# Mutations in a helical minibinder against a Mutator family transposase

The starting design is an 86-residue minibinder that lays two helices against a mostly helical surface. Its target is a Mutator family transposase from Micromonosporaceae, possibly just one domain of it.

Target sequence: MDYQVSVTCEQLAELFMRVKGLADAHHGHPTGDHLKAIASEIYELVPSEWWASQPEPIDNRIRG

Starting design: SLRARLRASRLRKIALLKRIATKLTGVLGKLKRTLAGDERDARNTSSKKPRATDESMAREQRGFIAEAEAIIRNFWASVGELKAAL

All structures and binding effects described here are computed predictions, not experimental findings.

Binder helix 1 runs past the target's Asp2, Val5, Thr8 and Leu12, then along its Leu45, Glu41, Ile38 and Thr31. Binder helix 2 runs back from the target's His26, over Leu22, Arg18 and Leu15, to Gln4. Each design below adds one mutation to the baseline, meaning the best binder so far.

## E67M

Glu67, on binder helix 2, only grazes the target's Arg18. Relative to the baseline, E67M makes the predicted interaction stronger, and it is carried forward.

Met67 lies against the target's Glu14, Leu15 and Arg18. A flexible, nonpolar side chain probably suits this spot because it can cover both the leucine and the carbon stems of the charged residues. It also removes a negative charge near the target's Glu14.

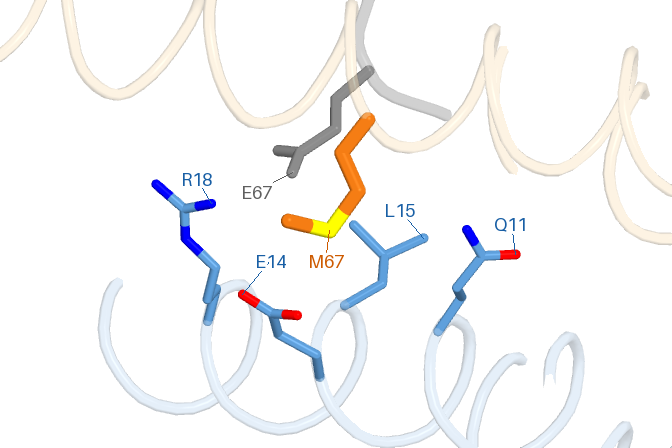
E67M, with the old side chain in gray, the new one in orange and target residues Gln11, Glu14, Leu15 and Arg18 in blue. Each close-up shows one of several predicted models, with close polar atoms joined by dashes; the text follows the consensus of the predictions, so the two can differ.

## K13S

Lys13, on binder helix 1, forms a salt bridge with Asp2 in a target loop. K13S is expected to raise affinity, and it joins the baseline.

Ser13 hydrogen-bonds to the same aspartate, and the binder's Leu82 now meets the target's Gln4. An exposed salt bridge often contributes little, and a short side chain may simply cost less to hold in place.

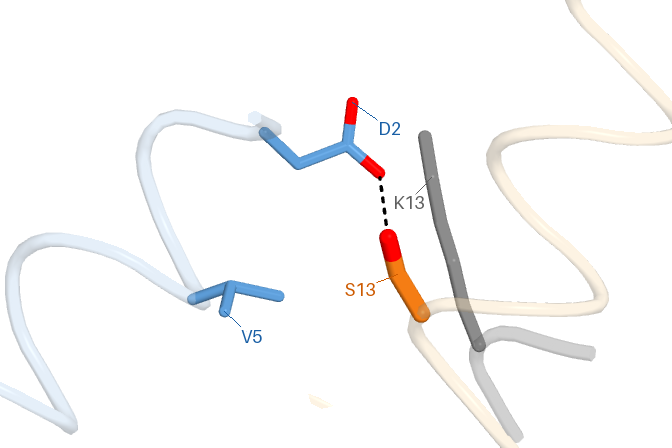
K13S beside the target's Asp2 and Val5.

## K30Y

Lys30, on binder helix 1, rests on the target's Ile38 and forms a salt bridge with its Glu41. The modelled interaction of the K30Y variant loses a great deal of strength against the baseline, so Lys30 stays.

Tyr30 trades those partners for a hydrogen bond to the target's His34, and helix 1 loses packing against the target's Leu12, Leu35 and Ile42. Lysine seems to fit because it offers both a carbon chain for the isoleucine and a charge for the glutamate.

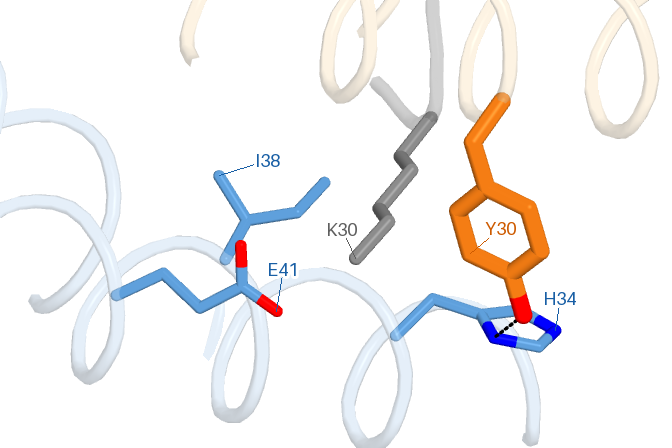
K30Y with the target's His34, Ile38 and Glu41.

## L17F

Leu17, on binder helix 1, sits against the target's Val5 and Thr8. Compared with the baseline, L17F makes the computed interaction much weaker, and it is dropped.

Phe17 reaches only the valine. The binder also loses the hydrogen bond from Ser13 and packing against the target's Gln4, suggesting that the rigid ring disturbs the fit across this end of the interface.

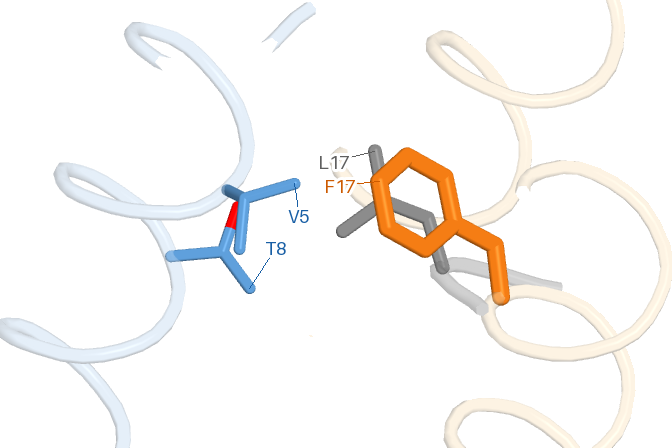
L17F with the target's Val5 and Thr8.

## I71W

Ile71, on binder helix 2, contacts the target's Gln11 and Leu15. I71W is expected to lower affinity, so the baseline keeps isoleucine.

Trp71 retains only the leucine contact, and the binder sits differently on the target. The bulky indole may not fit the earlier arrangement, though the shift makes a local explanation uncertain.

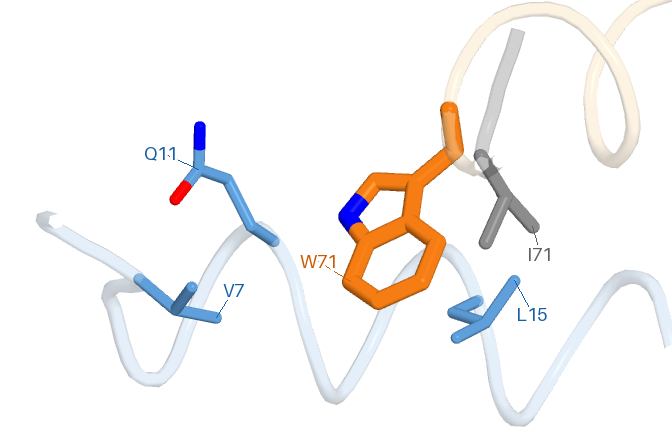
I71W, with the old binder laid onto the new pose, near the target's Val7, Gln11 and Leu15.

## S13R

The binder's Ser13 hydrogen-bonds to the target's Asp2. The predicted interaction of the S13R variant loses strength against the baseline, and serine remains.

Arg13 restores a salt bridge to that aspartate and also touches the target's Val5. Both lysine and arginine therefore rank below serine, which suggests that a small polar group serves better here than a long, charged one.

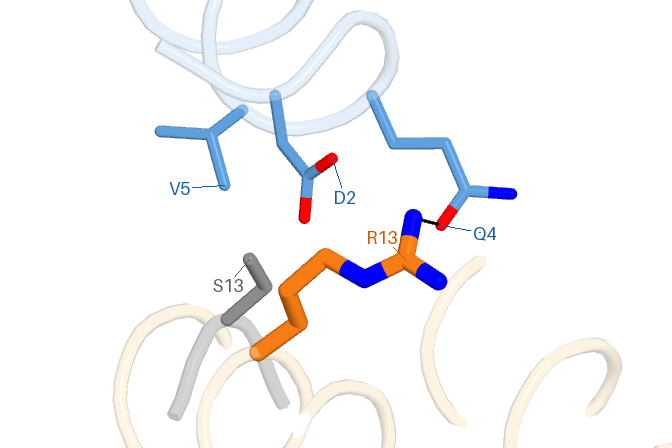
S13R with the target's Asp2, Gln4 and Val5.

## L24F

Leu24, on binder helix 1, lies against the target's Leu12 and Leu45. Relative to the baseline, L24F makes the modelled interaction stronger, and it is kept.

Phe24 holds those contacts and extends to the target's Leu15. The ring probably fills spare room among the leucines. The same substitution fares very differently at binder position 17, so the value of added bulk depends on its surroundings.

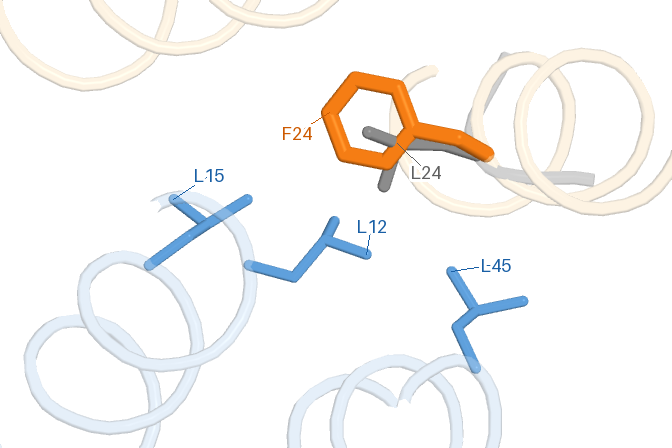
L24F among the target's Leu12, Leu15 and Leu45.

## D41N

Asp41, on binder helix 1, has no lasting contact with the target. D41N is expected to leave affinity essentially intact, and it is not adopted.

Asn41 finds no partner either, which probably explains why removing the charge matters so little.

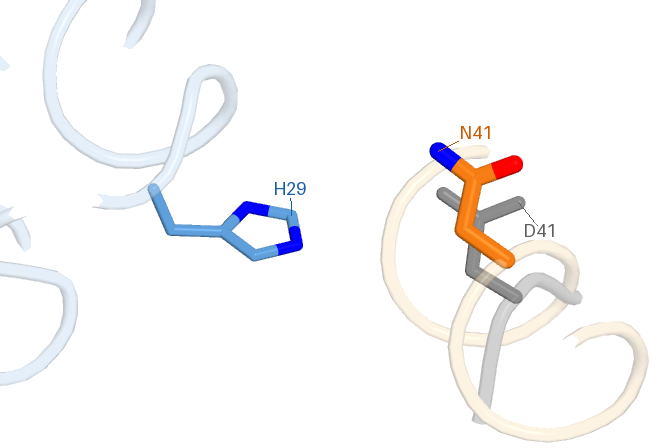
D41N, shown with the target's His29.

## R10N

Arg10, on binder helix 1, just brushes the target's Asp2. The computed interaction of the R10N variant loses strength against the baseline, so arginine stays.

Asn10 is similarly peripheral, and the binder's Glu81 loses its contact with the target's Gln4. The contacts do not clearly explain the result, although arginine may supply longer-range attraction to the aspartate.

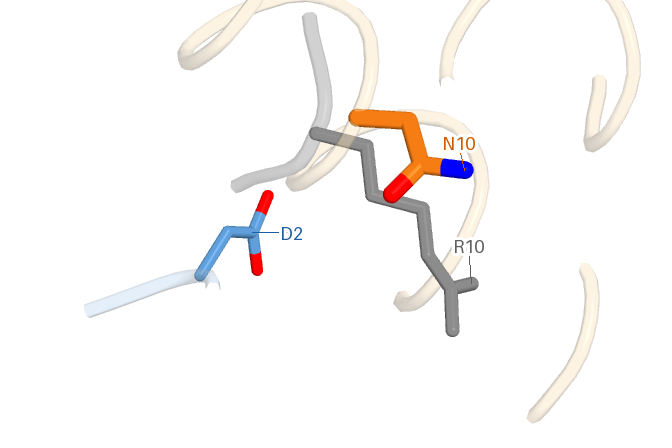
R10N near the target's Asp2.

## L31V

Leu31, on binder helix 1, touches the target's Val19 and Ile38. Set against the baseline, L31V makes the predicted interaction weaker, and it is discarded.

Val31 keeps only the isoleucine contact, while helix 2 loses a hydrogen bond to the target's Gln11. Valine is probably too short to span the site, and its branching next to the backbone is less favorable in a helix.

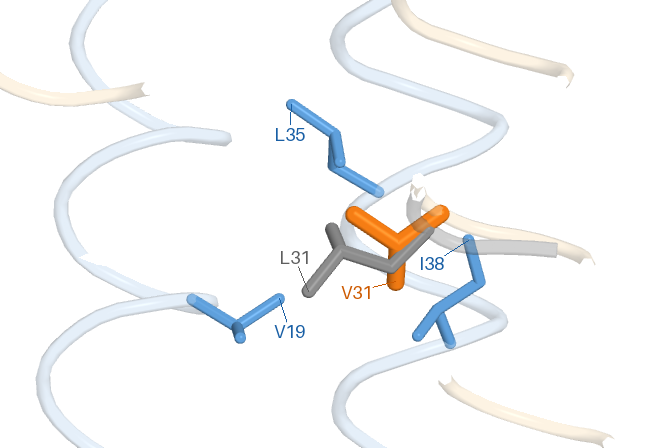
L31V with the target's Val19, Leu35 and Ile38.

## L82H

Leu82, near the end of binder helix 2, leans on the target's Asp2 and Gln4. L82H is expected to lower affinity sharply, so leucine is retained.

His82 still touches the glutamine and hydrogen-bonds to the aspartate, but the binder's Ser13 loses its own bond there. Contacts from helix 2 to the target's Gln11 and Glu14 are also lost. Histidine may compete with serine, gaining its hydrogen bond at the expense of the wider fit.

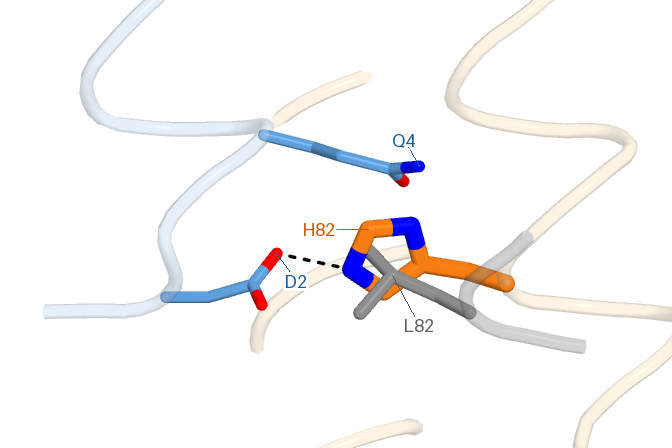
L82H beside the target's Asp2 and Gln4.

## D38A

Asp38, on binder helix 1, hydrogen-bonds to the target's Thr31. The modelled interaction of the D38A variant gains strength over the baseline, and this design takes its place.

Ala38 hardly reaches the threonine, so the contacts do not account for the gain. Alanine may stabilize the helix, or avoid the cost of stripping water from a carboxylate.

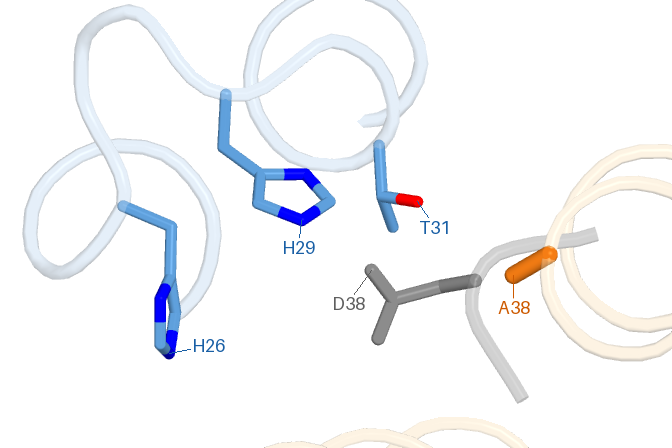
D38A with the target's His26, His29 and Thr31.

## Q61R

Gln61, on binder helix 2, makes only glancing contact with the target's Leu22 and Thr31. Relative to the baseline, Q61R makes the predicted interaction neither appreciably stronger nor weaker, and it is set aside.

Arg61 has no steady partner on the target. Apparently neither polar side chain contributes much.

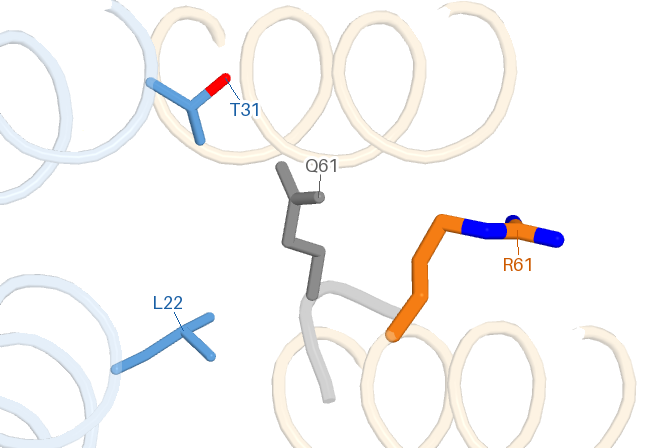
Q61R near the target's Leu22 and Thr31.

## Q61I

The binder's Gln61, still skimming the target's Leu22 and Thr31, next becomes isoleucine. Q61I is expected to raise affinity, and it is carried forward.

Ile61 settles against the target's Leu35. Nearby, the binder's Asp54 hydrogen-bonds to the target's His29, which binder Met57 also touches. A compact nonpolar side chain likely makes use of hydrophobic surface that glutamine and arginine do not engage.

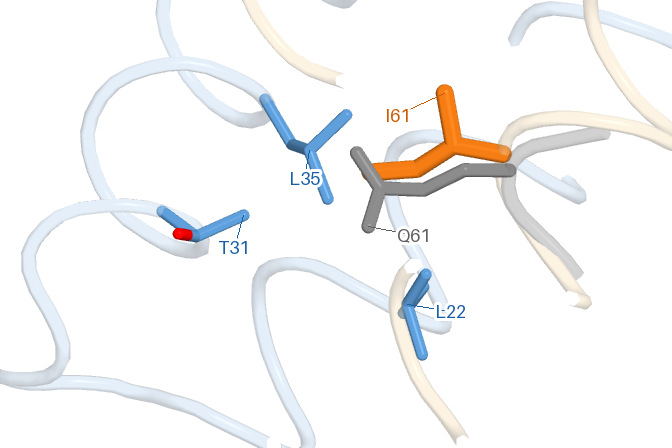
Q61I with the target's Leu22, Thr31 and Leu35.

## A68M

Ala68, on binder helix 2, lightly touches the target's Leu15. The computed interaction of the A68M variant loses strength against the baseline, so alanine stays.

Met68 presses on that leucine, but the binder's Phe24 loses contact with it. Despite added packing elsewhere on helix 2, methionine may be crowding space that the ring already uses.

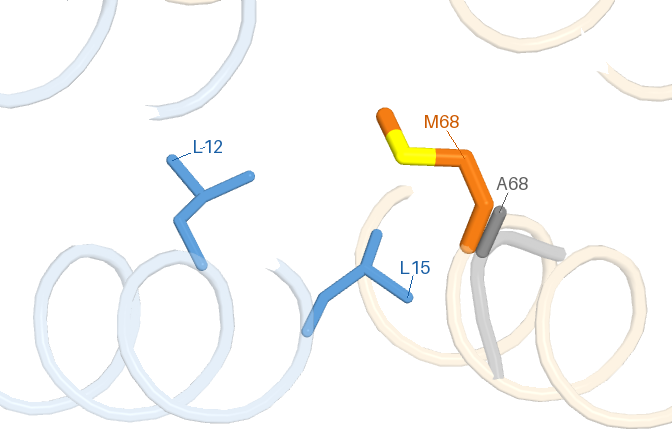
A68M beside the target's Leu12 and Leu15.

## G37A

Gly37, on binder helix 1, makes no persistent contact with the target. Compared with the baseline, G37A leaves the predicted interaction about as strong, and it is not taken up.

Ala37 also stays clear of the target. Alanine generally favors helices more than glycine does, but no benefit is evident here.

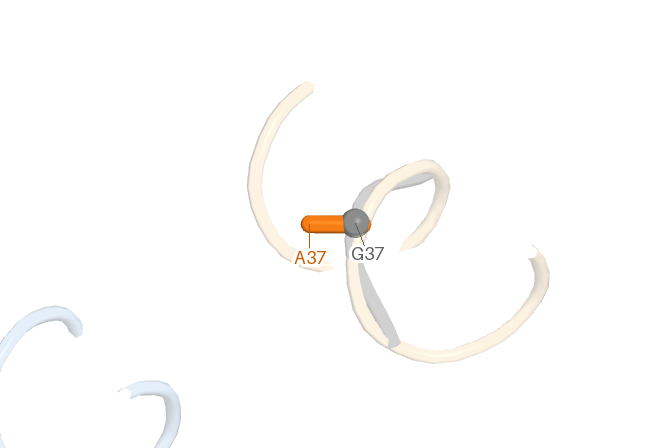
G37A, with no target residue close enough to be drawn.

## The design carrying K13S/L24F/D38A/Q61I/E67M

The best design overall combines these five mutations. Its predicted binding is far stronger than that of the starting design, and its interface is modelled with confidence.

Final design: SLRARLRASRLRSIALLKRIATKFTGVLGKLKRTLAGAERDARNTSSKKPRATDESMAREIRGFIAMAEAIIRNFWASVGELKAAL

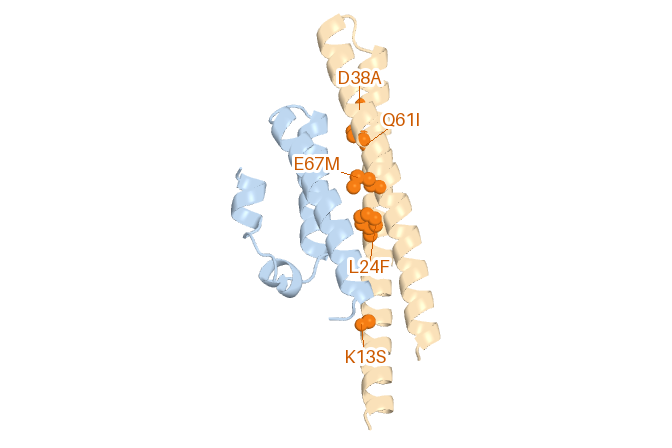
The whole final complex, with the target in pale blue, the binder in pale orange and side chains that differ from the start as orange spheres.

## What this target wants from a binder

The predictions favor a nonpolar core with closely matched side-chain sizes. On binder helix 1, this means Leu17 against the target's Val5 and Thr8, aromatic Phe24 among its Leu12, Leu15 and Leu45, and Leu31 against its Ile38. On binder helix 2, Ile61 covers the target's Leu35, while Met67 and Ile71 meet its Leu15. The binder's Phe64 and Phe75 also sit in this core, though no mutation tests them.

Around the core, the predictions favor a small hydrogen-bonding serine at binder position 13 for the target's Asp2, and lysine at binder position 30 for the target's Glu41. They also prefer Arg10, Ala38 and Leu82 in the binder, and are indifferent to the mutations tried at positions 37 and 41.

In the binder, they disfavor the larger side chains tried at positions 17, 68 and 71, a shorter one at 31, long cations at 13, asparagine at 10, tyrosine at 30 and histidine at 82. Several of these variants make a new contact yet rank lower, so each added contact has to be weighed against those it displaces.